# Mutations in a minibinder against a CRM domain-containing protein

The target was a CRM domain-containing protein from Pseudomonadota.

Target sequence: MDTSFRQSLKAQAHHLKPVVLLGAKGLTEAVIAETNIALLAHELIKVKINGAEKEDRILMANELCQQLKAELVQLIGNTAIVYRKNEEQ

Starting binder sequence: SVPKKLAALIDRYIAQEDFELAKVALRYLKQALIEMPQFIPEYGKRFSQYAKYISKELKERRAAAANQ

A model of the two together, with the target as the first chain:
């Protein structure tokens, strides 16, 4: 991902509210499926990750993005900014 | 379009009998139609049909599970 584009996504994401919540069960198949639906609807989303230490939040955010072929734009505190462009072809 | 992709996904989850995920996708379709009302003429009736069918199936499946 281009650095300039990444910065533009960070700016766009500032005003978003979280649309997906990882709860105490962590990164479940249900969470992955809902995140896919959210990315199909919005391309750029916030995912809130509760109840984990920073290292675990990083691992879960990276795994989520890897499975969905999405980009992790930023992880701030408990909030992951996730991007996946919807191709129209 | 976003409504087209969401409708296709709802069709897929219904075919897989995953009505909980179909309901999740339905919520996103509802929001998409609110934000982009130009798609209501094409997808409004489908949304209503999906809502009725998914609600019926979830009610029946929850009732069946409770009789275990």
């Amino acid at each position: 991902m281009d650095t300039s584009f990444r910065q533009s996504l960070k700016a766009q994401a500032h005003h978003l509210k979280p649309v997906v919540l990882l709860g105490a069960k962590g990164l479940t198949e249900a969470v992955i499926a809902e995140t896919n639906i959210a990315l199909l609807a919005h391309e750029l989303i916030k995912v809130k990750i509760n109840g984990a230490e920073k290292e675990d939040r990083i691992l879960m955010a990276n795994e989520l993005c890897q499975q969905l072929k999405a980009e992790l734009v930023q992880l701030i505190g408990n909030t992951a900014i996730v991007y996946r462009k919807n191709e129209e072809q | 379009s976003v409504p087209k992709k969401l409708a296709a996904l709802i069709d897929r989850y219904i075919a897989q009998e995953d009505f909980e995920l179909a309901k999740v996708a339905l919520r996103y379709l509802k929001q998409a139609l609110i934000e982009m009302p130009q798609f209501i003429p094409e997808y409004g009736k489908r949304f209503s049909q999906y809502a009725k069918y998914i609600s019926k199936e979830l009610k029946e499946r929850r009732a069946a599970a409770a009789n275990q």

All structures and binding effects here are model predictions, and experiments might show otherwise.

## Step 1: K5→R

Binder K5, in helix 1, formed a hydrogen bond to the backbone of target E87 and a salt bridge with E88. Mutating it to arginine left predicted binding about the same, and the change was not kept. R5 instead hydrogen-bonded to the backbone of target L40 and lay against N86, while binder L6 gained contact with target A41. The gains and losses may have cancelled out.

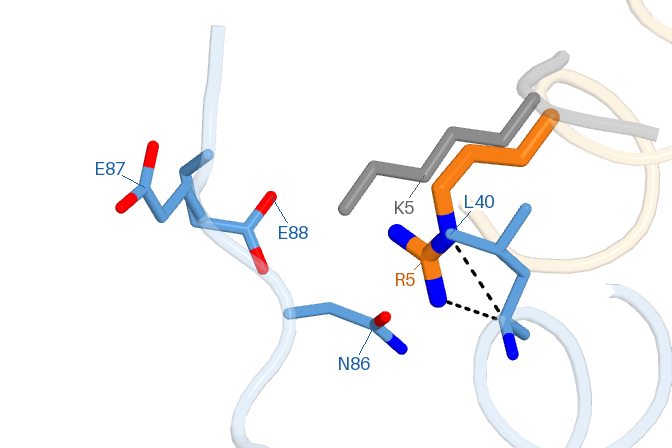
K5→R, with the old side chain in gray, the new one in orange, and target L40, N86, E87 and E88 in blue. The close-ups each come from a single predicted structure, whose polar contacts are dashed; some don't hold up in repeat predictions, and the text doesn't count them.

## Step 2: M36→N

Binder M36 lay in a loop and had no consistent contact with the target. The asparagine variant was predicted to bind about equally well and was set aside. N36 also stayed out of the interface, which probably explains why its polarity mattered little.

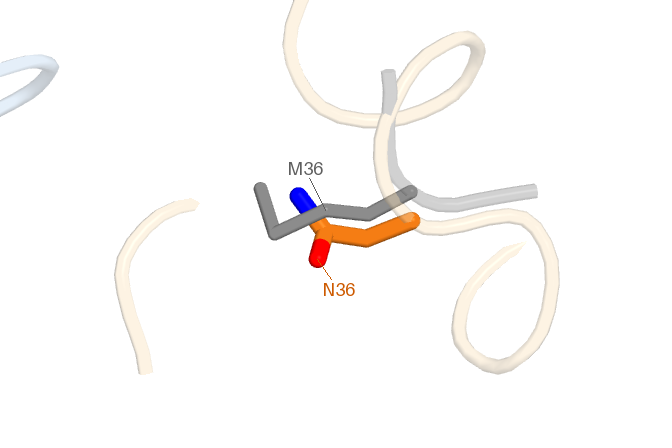
M36→N, with no target residue near enough to draw.

## Step 3: K4→A

Binder K4, in helix 1, had no regular partner on the target. Predicted binding was essentially unchanged with alanine, so the starting design stood. A4 found no partner either, although binder L6 picked up a contact with target A41. The lysine's charge appeared dispensable.

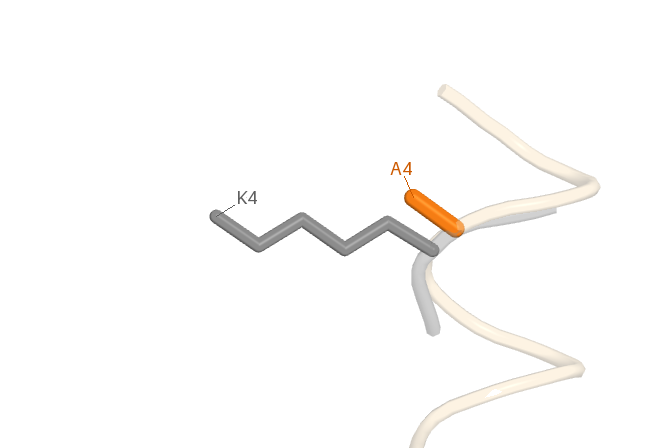
K4→A, with no target residue within drawing range.

## Step 4: V24→N + R27→N + Y28→K

In binder helix 2, V24 rested on target E34 and I37, and R27 grazed E34. Binder Y28 hydrogen-bonded to target E34 and the V19 backbone, and covered I37, A38, A41 and H42. The three mutations were predicted to destabilize the complex greatly and were discarded. The variant could not be placed reliably on the target. Polar groups probably suited the nonpolar surface around target I37 poorly, but no single mutation could be blamed.

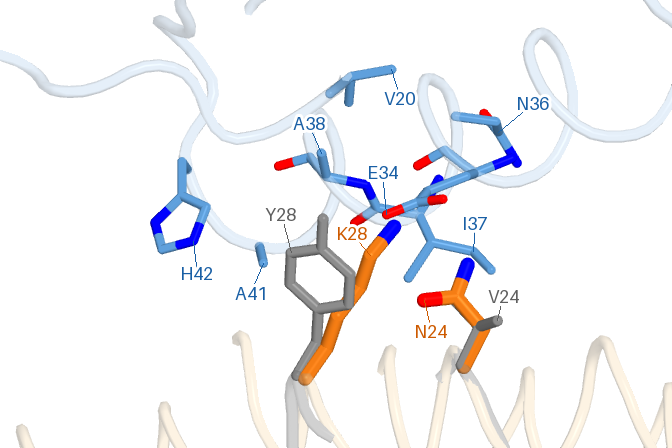
Y28→K and V24→N, overlaid on the earlier pose, with target residues including E34, I37, A38, A41 and H42.

## Step 5: V2→P + K5→R + L9→I

In binder helix 1, V2 contacted target A41, K5 engaged E87 and E88, and L9 lay against I37. This combination was predicted to bind better and became the best design so far.

Binder P2 kept the contact with target A41, which L6 now also touched, and I9 settled against target L40. R5 contacted target L40 and N86, hydrogen-bonded to the L40 backbone and formed a salt bridge with E88. Proline often suits the start of a helix, and isoleucine may have fitted the nonpolar surface better. K5→R alone had been neutral, which pointed to the other two mutations or to a joint effect.

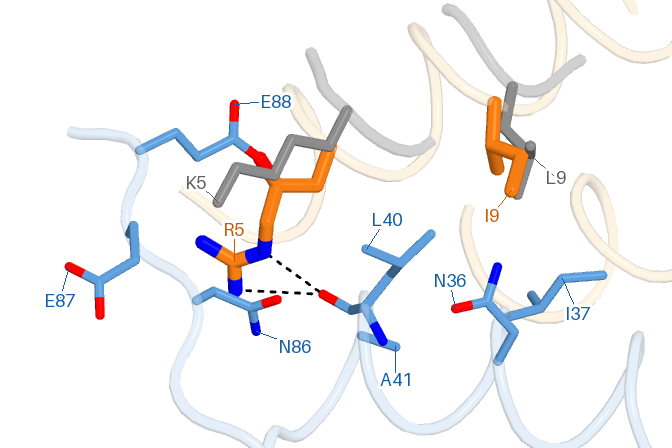
K5→R and L9→I, with target residues including I37, L40, N86 and E88.

## Step 6: S1→N + R5→T + Y13→I

S1, at the binder's N-terminus, brushed target E88 and Q89. In helix 1, R5 engaged target L40, N86 and E88, and Y13 leaned on I37. Predicted binding was weaker with these mutations, and they were dropped.

N1 had no lasting contact, T5 retained only packing against target L40, and I13 scarcely reached I37. Target I37 also lost binder V24 as a partner and gained L21. The missing polar bonds or the thinner cover over I37 could have contributed.

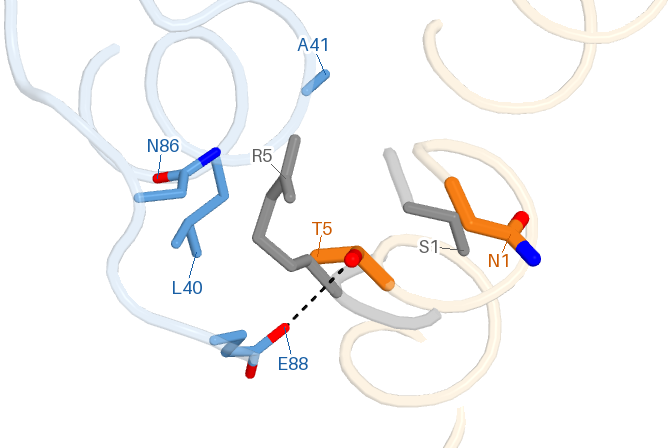
R5→T and S1→N, with target L40, A41, N86 and E88.

## Step 7: S1→Q

Binder S1, in marginal contact with target E88 and Q89, was next mutated alone. The glutamine variant was a poorer predicted binder and was not kept. Q1 still skimmed target E88, and so small a change in contacts did not explain the result.

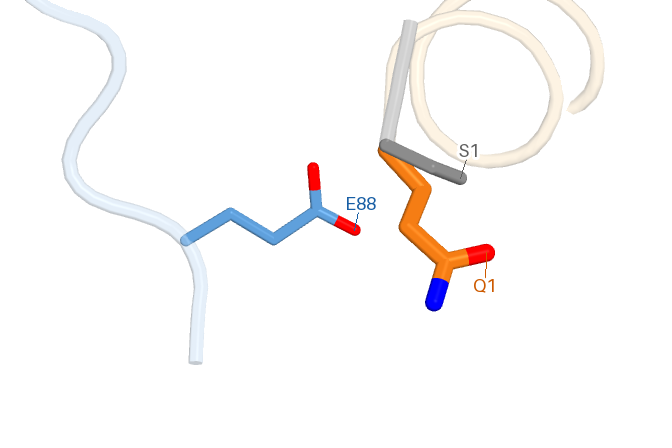
S1→Q, with target E88.

## Step 8: R5→Y + L6→M + A25→L

In binder helix 1, R5 reached target L40, N86 and E88, and L6 sat against A41. In helix 2, A25 contacted target I37. The variant was predicted to bind far worse and was rejected. No dependable binding arrangement emerged. Bulkier or longer side chains may have crowded a close-fitting interface, though this step did not separate their effects.

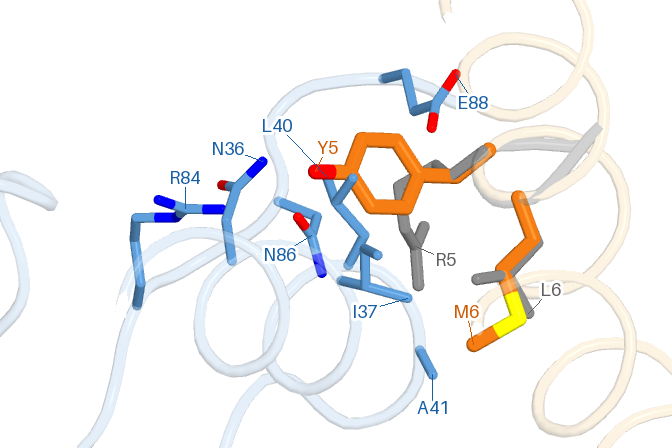
R5→Y and L6→M, overlaid on the earlier pose, with target residues including I37, L40, A41, N86 and E88.

## Step 9: Y13→R

Binder Y13, in helix 1, rested against target I37. Arginine here was predicted to destabilize the complex severely, so tyrosine stayed. The binder's position became too uncertain to assign contacts. A flexible, charged side chain was probably a poor substitute for an aromatic ring against isoleucine.

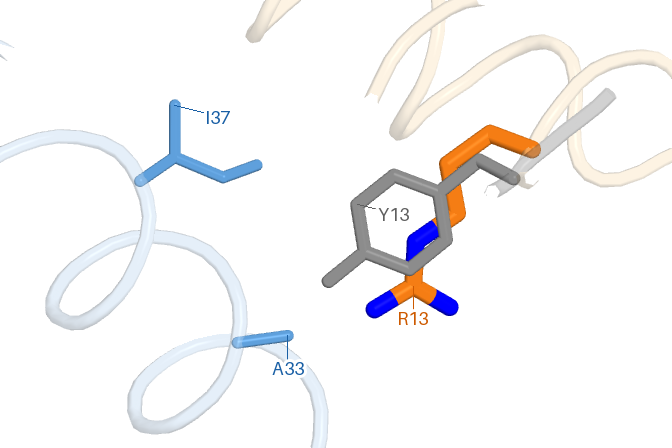
Y13→R, with target A33 and I37.

## Step 10: Y28→L

Binder Y28, in helix 2, spread across target E34, I37, A38, A41 and H42, with hydrogen bonds to E34 and the V19 backbone. Leucine was predicted to stabilize the complex, and this variant became the best design so far.

L28 contacted only target I37 and A38, and both hydrogen bonds were gone. Contacts on helix 1 shifted too: binder P2 reached target H42, and R5 left L40 and N86 to lie against A41 and hydrogen-bond to its backbone. A smaller, fully nonpolar side chain may have let both helices seat better, outweighing the lost bonds.

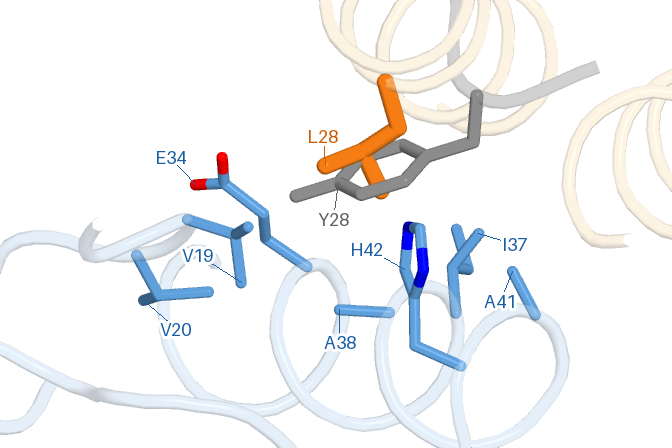
Y28→L, with target residues including V19, E34, I37, A38, A41 and H42.

## Step 11: P2→V + R5→K + I9→L

These mutations restored the starting sequence of binder helix 1, where P2 touched target H42, R5 engaged A41, and I9 spanned I37 and L40. The result was a poorer predicted binder and was not carried forward.

V2 contacted target A41 and H42, K5 touched A41 without the hydrogen bond, and L9 met only L40. Binder R27 gained a hydrogen bond to the backbone of target V19. Losing proline's rigidity or isoleucine's fit may have cost more than the new contacts returned.

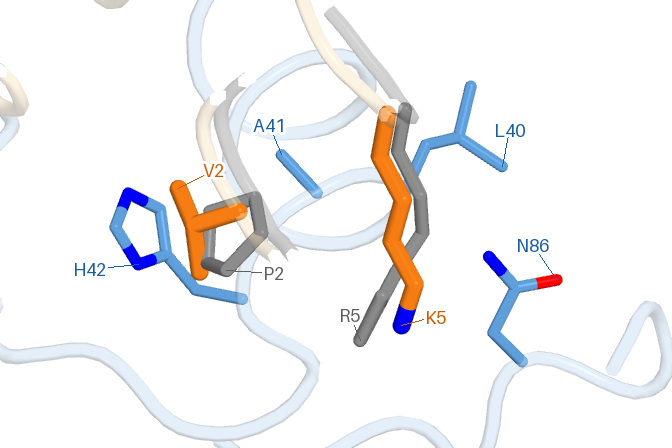
R5→K and P2→V, with target L40, A41, H42 and N86.

## Step 12: L28→V

Binder L28 sat against target I37 and A38. With valine, predicted binding was weaker, so leucine was retained. V28 touched the same residues, but a salt bridge between binder E35 and target K17 disappeared. Valine is shorter and less favorable in a helix, and it may have altered how helix 2 lay on the target.

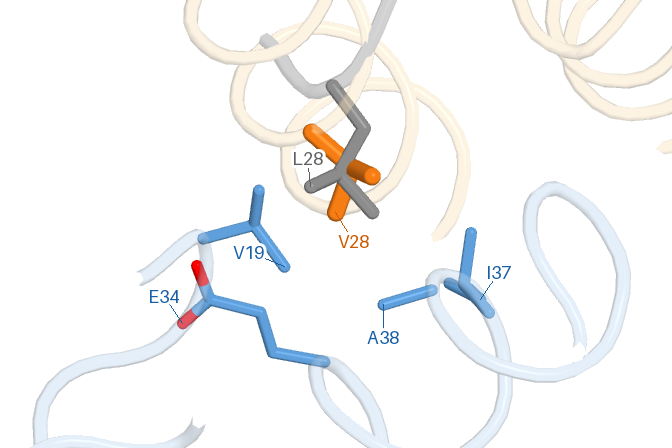
L28→V, with target V19, E34, I37 and A38.

## Step 13: I9→T + R27→Q + A32→I

Binder I9, in helix 1, contacted target I37 and L40. In helix 2, R27 formed a salt bridge with target E34, and A32 just reached H42. Predicted binding was far weaker after these mutations, and none was kept. The modelled complex was too uncertain to interpret. Added polarity at position 9, lost charge at 27 and extra bulk at 32 were all plausible causes.

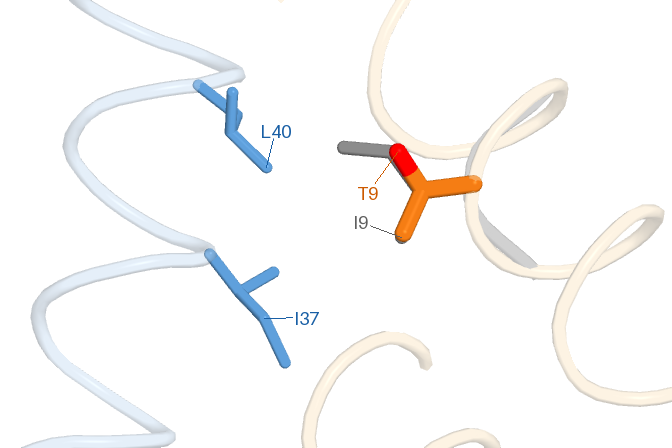
I9→T, overlaid on the earlier pose, with target I37 and L40.

## Step 14: L6→M

Binder L6, in helix 1, lay against target A41. The methionine variant was predicted to bind much worse and was discarded. It had no reliable placement on the target. Since methionine is also nonpolar, side-chain shape probably mattered here. This mutation alone might have been enough to cause the loss in step 8.

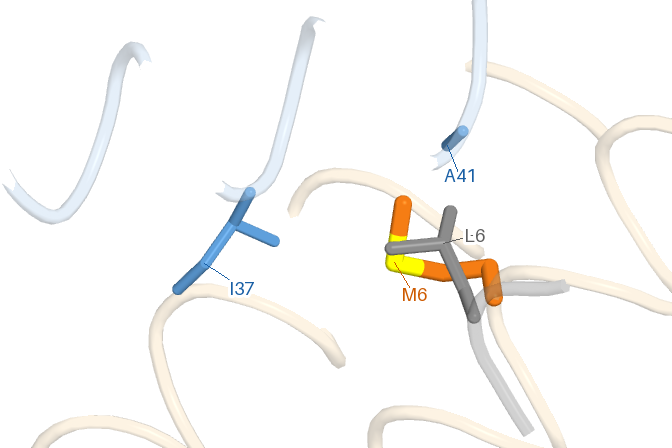
L6→M, with target I37 and A41.

## Step 15: R5→K

Binder R5 contacted target A41 and hydrogen-bonded to its backbone. Lysine made little difference to predicted binding, and the best design so far kept arginine. K5 still touched target A41 but lacked the hydrogen bond, which therefore seemed to add little. This suggested that the loss in step 11 involved binder position 2, position 9 or both.

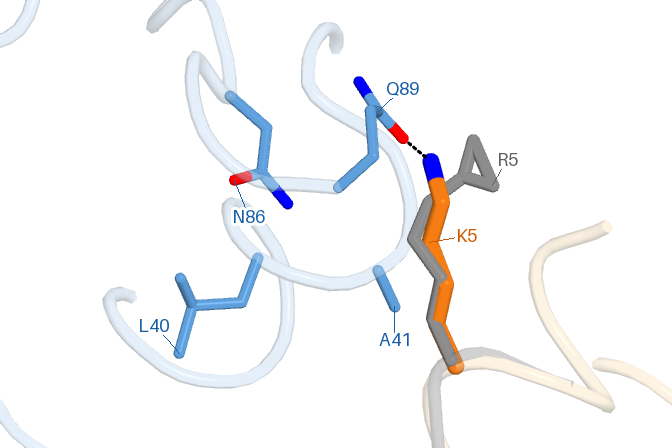
R5→K, with target L40, A41, N86 and Q89.

## Step 16: L6→V

Binder L6, still against target A41, was shortened to valine. This was predicted to destabilize the complex greatly, and leucine remained. No trustworthy binding geometry was obtained. Together with the methionine result, this implied that the site depended on both the length and the branching of leucine.

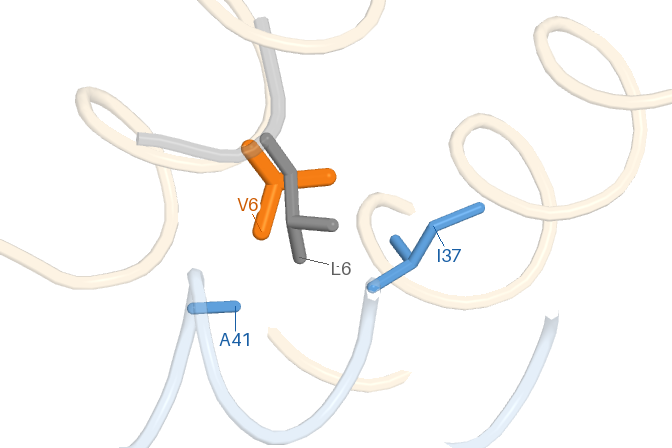
L6→V, with target I37 and A41.

## Final design

The best design overall came from step 10 and carried V2→P + K5→R + L9→I + Y28→L. It was predicted to bind far better than the starting design, and its interface was modelled with confidence.

Final binder sequence: SPPKRLAAIIDRYIAQEDFELAKVALRLLKQALIEMPQFIPEYGKRFSQYAKYISKELKERRAAAANQ

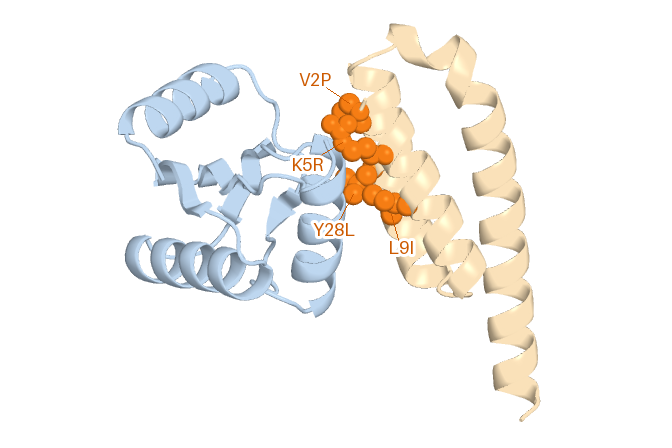
The whole final complex, with the target in pale blue, the binder in pale orange, and the side chains that differ from the start as orange spheres.

## What the predictions favor for this target

The predictions favored close-fitting nonpolar side chains over the target helix bearing I37, A38, L40 and A41. Binder L6, I9, Y13, V24 and L28 carried this core. Single mutations gave the clearest support for leucine at position 6, tyrosine over arginine at 13, and leucine over tyrosine or valine at 28. Support for P2, I9 and V24 came only from combined mutations.

Polar contacts lined the edge. Binder R27 and E35 formed salt bridges with target E34 and K17, respectively, and binder Q31 hydrogen-bonded to the backbone of target P18, though none was tested alone. Binder position 5 accepted arginine or lysine, and positions 4 and 36 tolerated the mutations tried.

The changes to avoid, by these predictions, were above all methionine or valine at binder position 6 and arginine at 13, followed by valine at 28 and glutamine at 1. Combinations that made the core more polar or bulkier were also strongly disfavored.